# Mutating a nanobody against a Bacteroidota dTTP/UTP pyrophosphatase

The starting design was a 112-residue nanobody that sat against a dTTP/UTP pyrophosphatase from Bacteroidota, using all three CDR loops and part of its framework. All structures and binding outcomes here were computed predictions, not measurements.

Target sequence: MTSNPNSLFNPLPTFPKLLLASKSPRRHQLLRDSGFDFELVEIDADENYPADLTPEEICTFLAEHKSQHHQSPIQEKILVTADTIVFINNRVLNKPANAQEAAEMLTALSNQTHTVYTGVCLRNDNQTHTFYDKTEVTFHPLTAAEIQHYIENFAPYDKAGSYGVQDWMGYIGVKGIQGCFYNVMGFPIAKFYRELTAFCQNQQSRKT

Starting nanobody: EVQLVESGGGLVQAGGSLRLSCVASGIDIEFDNLAWYRQPPGNERDWVATIGDDDPGYADSVKGRFTVSRDNAKNTLYLQMNSLEPEDTATYYCWDITHLIWGQGTLVTVSS

Backbone model:
């Protein structure tokens, strides 16, 4: 990040450069706009997880699983991996395979409160730290016409739970949110900032 | 002055290939959810492909034949269309879902 000569104050801590292992443009945008210095790395990890995990355990397991698939040296950087799940009625809503599944998921979310969990794993050569955040999202009742309109025009097939909070469904369908809005977009940026700060401080203490 | 401009359409024989381009101006599409739709003559506009947060998605009728991609340096969305069939004849539109902007379309005609 280049300094802004017109800025009178820069309250941001100095963090090491991050290695972001995510294809999500929303995560890229959130980190960039929050002033983090990062470069992208690719990781090819399956999304399998053990049976009978809680939602918190699923998202943290998957974030750690992704992290373990990065085999290049990290050196003086921090590897960041993440995984976001949508949870309602004791089940995880994955990406829909087709329009019928998308409609079923949106019907299940309609007039209900569901929870979005994101697990985040921070790793360097010395330590691994994993945390999660959760946000409750409540929908207004959705009509069949609204659901059909969304699926036909916004093609939500790449989204867990068949919706994005940052698009039309979020504009007209979300009644309220308890927790971090950006966690619903796919990354809990406020908690990440705090956990990263602590991670860097713990690393410094271990070196003394 | 915000616009999406499609190009690359034309007449092609069945089994042929075309690559459509959609160049954005006045906005940056780097983080946008983007899609291709098509409107066959006398029919409604149908979804073709989406590229956004994850791996691209495709309509069943085009899976394995069409590939969507983007080039952020050129601010451009692409649709590579292979093994074209007469049923692929349509006006193809790019759609920026994030900014709610349609292109004006490019005609693809596949002759038998």
């Amino acid at each position: 990040m280049t300094s802004n000569p017109n800025s009178l104050f820069n309250p941001l801590p100095t963090f090491p450069k991050l290695l972001l292992a995510s294809k999500s443009p929303r995560r890229h945008q959130l980190l960039r706009d929050s002033g983090f210095d990062f470069e992208l790395v690719e990781i090819d990890a399956d999304e399998n997880y053990p049976a009978d995990l809680t939602p918190e355990e699923i998202c943290t397991f998957l974030a750690e699983h992704k992290s373990q698939h990065h085999q290049s040296p990290i050196q003086e950087k921090i590897l960041v991996t993440a995984d976001t799940i949508v949870f309602i009625n004791n089940r995880v809503l994955n990406k829909p395979a087709n329009a019928q599944e998308a409609a079923e998921m949106l019907t299940a979310l309609s007039n209900q409160t569901h929870t979005v969990y994101t697990g985040v794993c921070l790793r360097n050569d010395n330590q691994t730290h994993t945390f999660y955040d959760k946000t409750e999202v409540t929908f207004h009742p959705l009509t069949a016409a609204e659901i059909q309109h969304y699926i036909e025009n916004f093609a939500p097939y790449d989204k867990a739970g068949s919706y994005g909070v940052q698009d039309w469904m979020g504009y007209i369908g979300v009644k309220g949110i308890q927790g971090c809005f950006y966690n619903v977009m796919g990354f809990p940026i406020a908690k990440f900032y705090r956990e990263l700060t602590a991670f860097c401080q713990n690393q410094q203490s271990r070196k003394t | 002055e915000v616009q999406l401009v499609e190009s690359g359409g034309g007449l092609v024989q069945a089994g042929g290939s075309l690559r459509l381009s959609c160049v954005a101006s006045g906005i940056d599409i780097e983080f946008d959810n983007l899609a291709w739709y098509r409107q066959p003559p006398g029919n409604e506009r149908d979804w073709v492909a989406t590229i956004g947060d994850d791996d691209p998605g495709y309509a069943d009728s085009v899976k394995g034949r069409f590939t969507v991609s983007r080039d952020n340096a050129k601010n451009t969305l692409y649709l590579q269309m292979n093994s074209l069939e007469p049923e692929d004849t349509a006006t193809y539109y790019c759609w920026d879902i994030t900014h709610l902007i349609w292109g004006q379309g490019t005609l693809v005609t596949v002759s038998s």

Numbering runs sequentially along each chain, without an antibody scheme. In CDR1, Glu30 formed a salt bridge with target Arg32, while Phe31 lay against target Pro25, His28, Gln29 and Arg32. CDR2 supplied three acids: Asp53 paired with target Arg26 and Lys159, Asp54 with target Lys95, and Asp55 with target Lys23.

Framework Trp47 rested on target Ala155 and Tyr157, and Ile97 and Leu100 of CDR3 covered target Phe154. Binder Tyr37 hydrogen-bonded to the backbone of target Glu152 and Asn153, and binder Trp95 also reached the latter.

## Round 1: position 33

Carrying aspartate in place of Asn33, the binder was predicted to bind better than its parent, the starting design. Asparagine had only grazed target Lys159 and Gln166, whereas aspartate formed salt bridges with target Arg26 and Lys159. Pairing with these cations apparently outweighed both the nearby target acids Asp158 and Asp167 and the loss of binder Asp54's salt bridge. This variant became the parent.

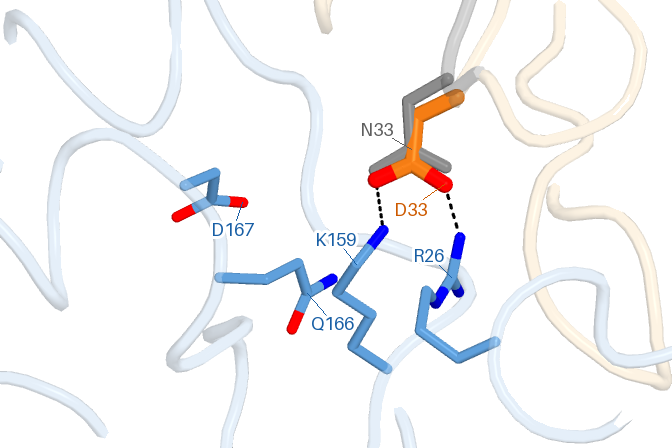
Aspartate (orange) in place of Asn33 (gray), with target Arg26, Lys159, Gln166 and Asp167 in blue. Here and below, any dashes link polar atoms that lie close in one sampled model; the text follows the consensus of the predictions, so the two can differ.

## Round 2: position 52

The model estimated that leucine in place of Gly52 greatly diminished binding. Glycine's backbone had hydrogen-bonded to target Arg26 and Asp158, and the variant could not be placed reliably. A backbone approaching that closely probably leaves little room for a side chain. Glycine stayed.

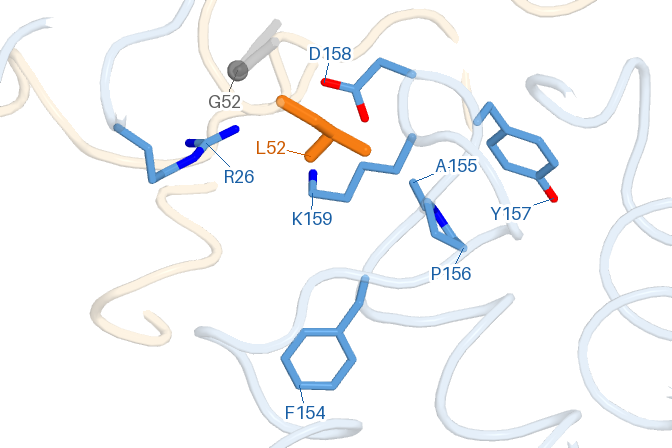
Leucine in place of Gly52, overlaid on the parent's pose beside target Arg26, Asp158 and Lys159.

## Round 3: position 100

When tyrosine was introduced in place of Leu100, the computed verdict was essentially no change. Both side chains lay against target Phe154, so an aromatic ring seemed to offer nothing beyond leucine's hydrophobic contact. Several contacts shifted elsewhere, and the mutation was not kept.

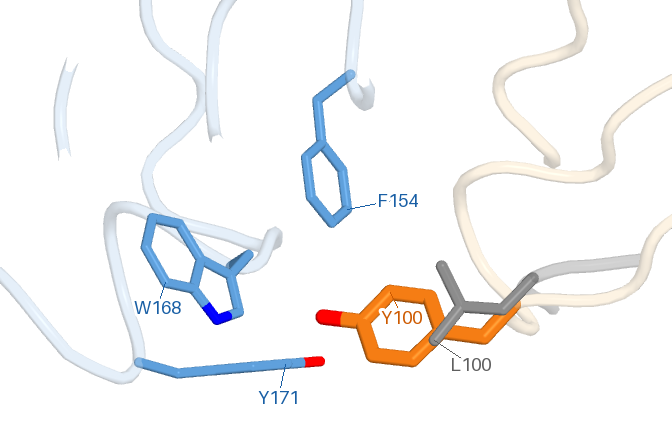
Tyrosine in place of Leu100, with target Phe154, Trp168 and Tyr171.

## Round 4: position 32

Where serine stood in place of binder Asp32, predicted affinity climbed. Aspartate had made no consistent contact, and serine only brushed target Pro25 and Arg26. Binder Glu30 gained a hydrogen bond and packing with target His28, but other contacts were lost, so the interface gave no clear explanation. Ser32 was carried forward.

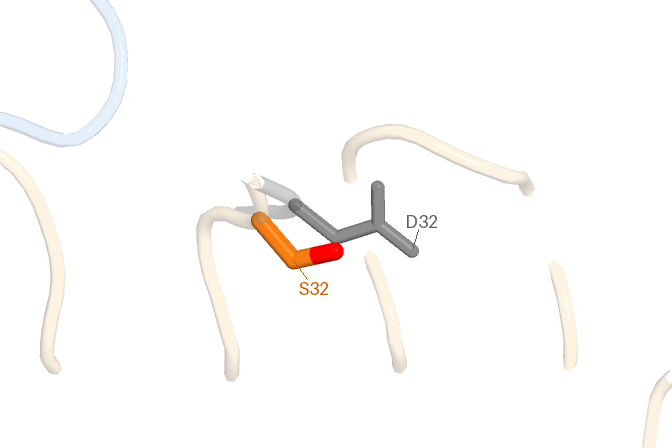
Serine in place of Asp32, with no target residue near enough to draw.

## Round 5: position 50

Against the target, the variant with valine in place of Thr50 was predicted to outperform the parent. Threonine had leaned on target Asp158, and valine contacted target Ala155 as well. Exchanging a hydroxyl for a methyl preserves size and branching, and plausibly suited the nonpolar alanine better. Val50 joined the parent.

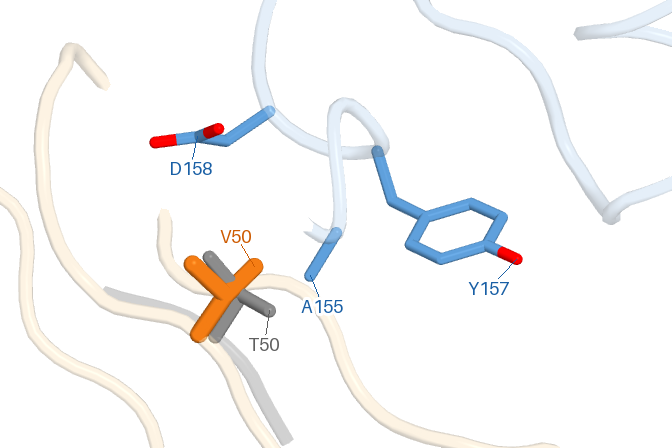
Valine in place of Thr50, with target Ala155, Tyr157 and Asp158.

## Round 6: positions 32 and 54

With arginine in place of Ser32 and leucine in place of Asp54, modelled binding came out weaker than the parent's. Arginine, like serine, only skimmed target Pro25 and Arg26. Leucine removed an acid near target Glu47, packed against target Lys95, Asp158 and Lys159, and made a backbone hydrogen bond with Asp158.

Those contacts looked helpful and did not explain the loss. Both mutations made the binder more positive near a basic surface, which may have hurt, but neither was tested alone. Both were dropped.

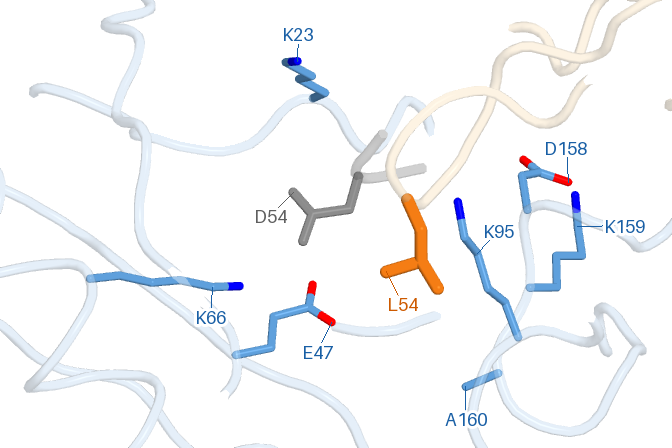
Leucine in place of Asp54, with target Glu47, Lys95, Asp158 and Lys159 among its neighbors.

## Round 7: position 52

Carrying proline in place of Gly52, the binder was severely impaired in predicted binding. Proline pressed against target Asp158 but lost glycine's backbone hydrogen bond to it, and binder Asp53 lost its salt bridge to target Arg26. Proline lacks an amide hydrogen and restricts the backbone, either of which could have disturbed this loop. The parent was retained.

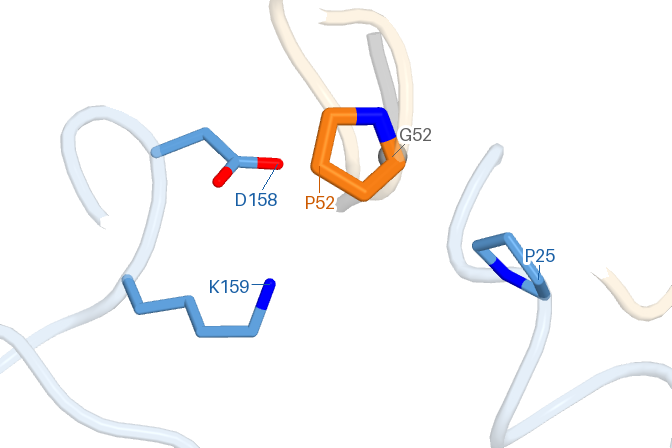
Proline in place of Gly52, with target Pro25, Asp158 and Lys159.

## Round 8: position 100

The model estimated that tyrosine in place of Leu100, now alongside Ser32 and Val50, left binding about the same. Tyrosine again took over leucine's contact with target Phe154, this time with no changes elsewhere. Leucine stayed.

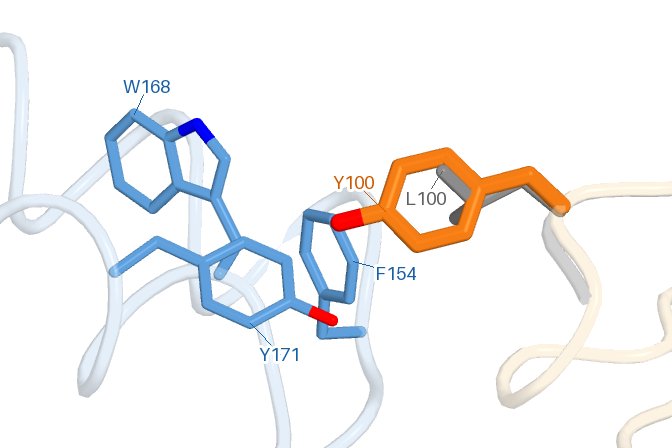
Tyrosine in place of Leu100, beside target Phe154, Trp168 and Tyr171.

## Round 9: position 55

When threonine went in place of Asp55, the predicted verdict was no real change. The salt bridge to target Lys23 gave way to glancing contacts with target Lys95 and Asp158. Either that bridge contributed little, or new hydrogen bonds compensated, including one from binder Asp54 to the backbone of target Lys23. Asp55 was kept.

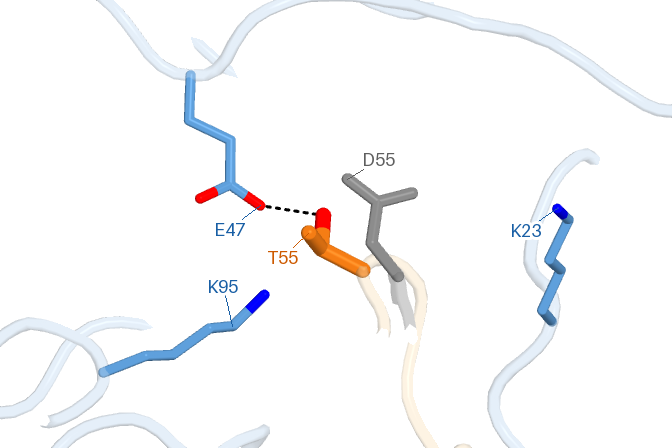
Threonine in place of Asp55, with target Lys23, Glu47 and Lys95.

## Round 10: position 53

Where glycine stood in place of Asp53, computed affinity was preserved. Hydrogen bonds to target Ser24 and Asp158 and a salt bridge to target Arg26 disappeared, leaving only light contact, while binder Asp55 switched from target Lys23 to Lys95. Binder Asp33 also paired with target Arg26, perhaps making a second acid dispensable. The parent was unchanged.

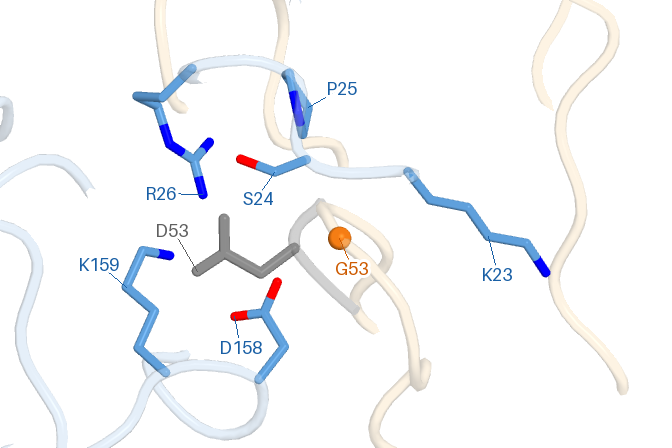
Glycine in place of Asp53, with target residues including Ser24, Arg26 and Asp158.

## Round 11: position 33

Against the target, the variant with tryptophan in place of Asp33 performed far worse than the parent in the prediction. No dependable bound arrangement emerged. The likely reasons were loss of the charge that paired with target Arg26 and Lys159 and an indole too bulky for the space. It was discarded.

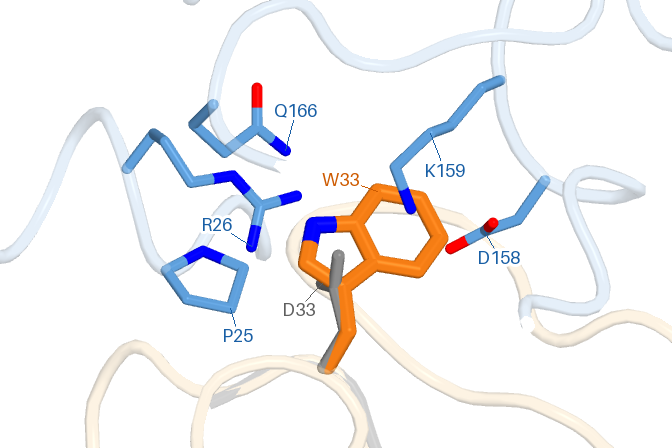
Tryptophan in place of Asp33, overlaid on the parent's pose near target Arg26, Asp158 and Lys159.

## Round 12: position 33

With serine in place of Asp33, predicted binding came out weaker than the parent's. Serine hydrogen-bonded to target Arg26 but could not form aspartate's salt bridges. Although binder Asp53 picked up target Lys159, a neutral hydroxyl seemed only a partial substitute for the carboxylate. Asp33 stayed.

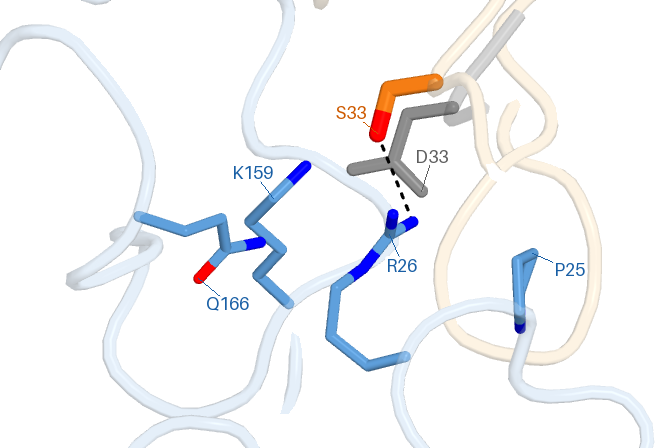
Serine in place of Asp33, with target Pro25, Arg26, Lys159 and Gln166.

## Round 13: position 32

Carrying aspartate in place of Ser32, the binder was about unchanged in modelled binding. Serine had brushed target Pro25 and Arg26, and aspartate brushed only Pro25. Reversing round 4 thus had no evident cost once Val50 was present, suggesting that serine's advantage depended on context or was not robust. Ser32 remained.

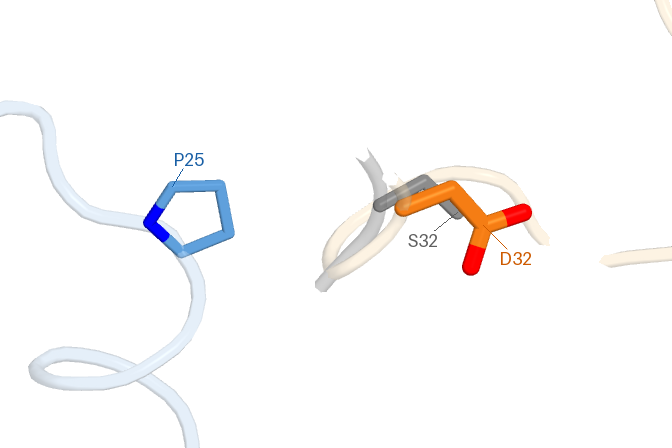
Aspartate in place of Ser32, with target Pro25.

## Round 14: position 97

The model estimated that tyrosine in place of Ile97 sharply diminished binding. Both residues packed against target Phe154, so the contacts did not account for the drop. This site may have less room for a long, polar-tipped ring than position 100. Isoleucine was retained.

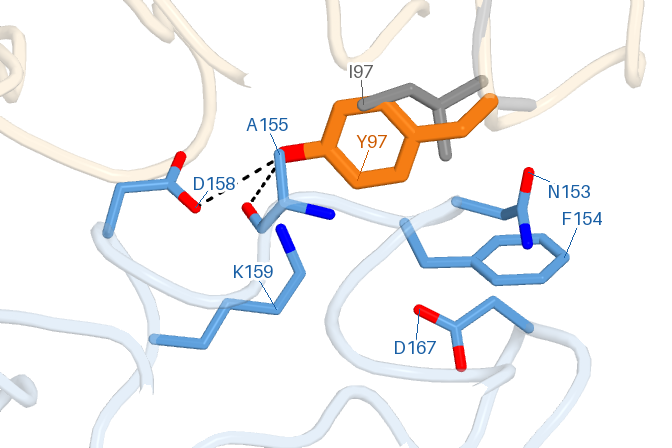
Tyrosine in place of Ile97, with target residues including Phe154, Ala155 and Asp167.

## Round 15: position 52

When arginine was put in place of Gly52, the computed verdict was severe impairment. The parent's backbone had hydrogen-bonded to target Asp158 here, but the variant had no trustworthy placement. Arginine could in principle pair with that acid, yet the result, like those for leucine and proline, suggested a need for glycine's small size or flexibility. Gly52 stayed.

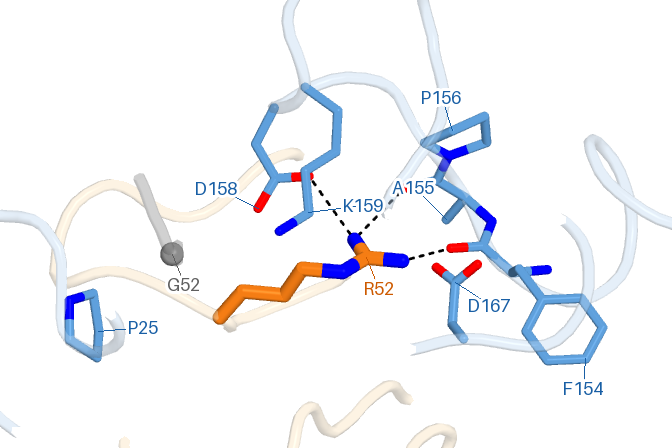
Arginine in place of Gly52, with target residues including Asp158, Lys159 and Asp167.

## Round 16: position 50

Where tryptophan stood in place of Val50, predicted affinity fell steeply. Valine had fitted against target Ala155 and Asp158, whereas tryptophan yielded no convincing complex. Taken with round 5, this implied that hydrophobicity helped only within a limited volume. Valine was kept.

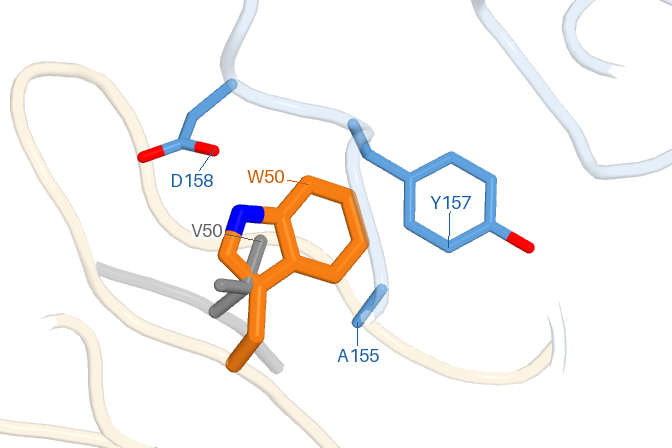
Tryptophan in place of Val50, with target Ala155, Tyr157 and Asp158.

## Round 17: position 33

Against the target, the variant with glycine in place of Asp33 was predicted to perform far worse than the parent. The salt bridges to target Arg26 and Lys159 vanished with no lasting contact to replace them, and binder Asp53 lost its hydrogen bond to target Ser24. Serine had at least offered a hydrogen bond, which may explain its milder loss. The parent stood.

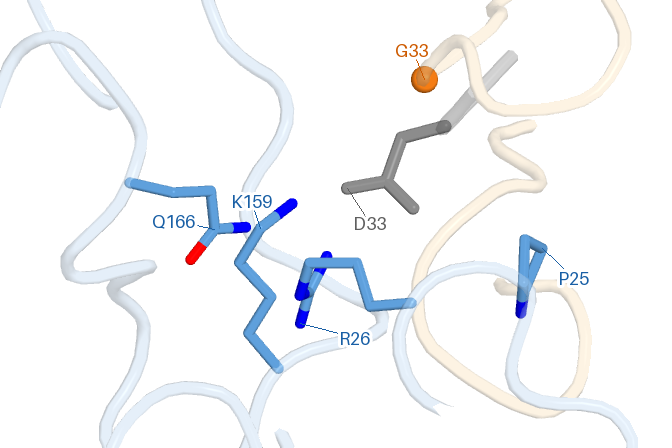
Glycine in place of Asp33, with target Pro25, Arg26, Lys159 and Gln166.

## Round 18: positions 57 and 95

With lysine in place of Gly57 and arginine in place of Trp95, modelled binding came out stronger than the parent's. Glycine had made no stable contact, while lysine lay along target Tyr157 and Asp158. Arginine preserved tryptophan's hydrogen bond to the backbone of target Asn153.

Elsewhere, binder Phe31 gained a backbone hydrogen bond to target Arg26 and binder Asp53 a salt bridge to target Lys159, while binder Val50 lost its packing against target Asp158. Lysine's long, positively tipped chain plausibly suited an aromatic ring beside an acid, but neither mutation was isolated, so neither could take the credit. Both were kept.

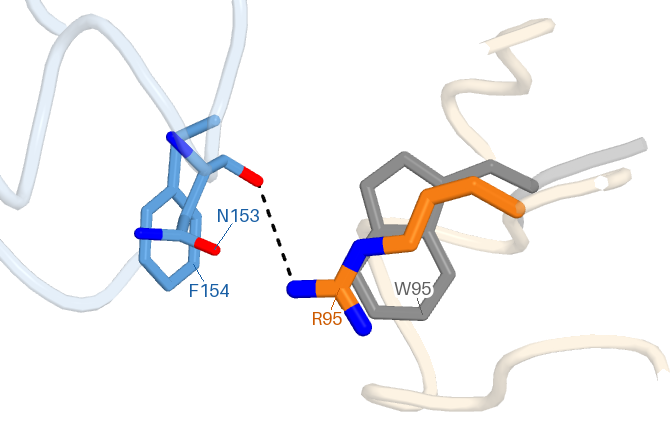
Arginine in place of Trp95, with target Asn153 and Phe154.

## The resulting design

The round 18 variant was the best overall and was predicted to bind far better than the start. It carried Ser32, Asp33, Val50, Lys57 and Arg95.

Final sequence: EVQLVESGGGLVQAGGSLRLSCVASGIDIEFSDLAWYRQPPGNERDWVAVIGDDDPKYADSVKGRFTVSRDNAKNTLYLQMNSLEPEDTATYYCRDITHLIWGQGTLVTVSS

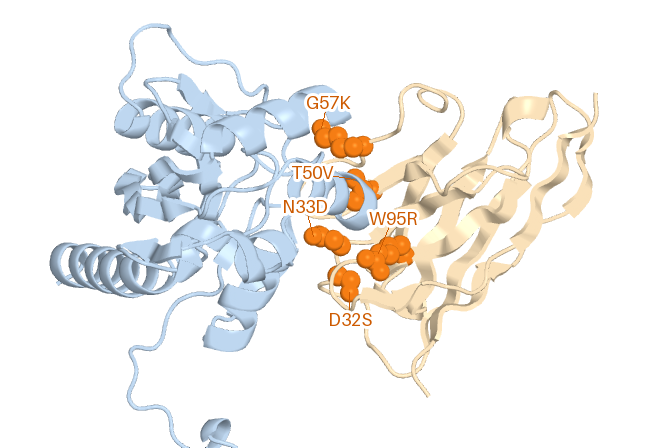
The whole final complex, with the target pale blue, the binder pale orange and side chains that differ from the start as orange spheres.

## What this target wants from a binder

The predictions favored aspartate at binder position 33, facing target Arg26 and Lys159, and glycine at 52, where the backbone met target Asp158. They also favored compact hydrophobic side chains: valine at 50 against target Ala155, and isoleucine at 97 against target Phe154. Lysine at 57 and arginine at 95 were favored as a pair, and serine at 32 less consistently. Binder Glu30, Phe31, Tyr37 and Trp47 also lined the final interface, though their importance went untested.

Some contacts looked negotiable, since position 100 accepted tyrosine and the acids at 53 and 55 could each be replaced singly. The predictions argued against removing the charge at 33, replacing Gly52, putting large aromatics at 50 or 97, and combining arginine at 32 with leucine at 54.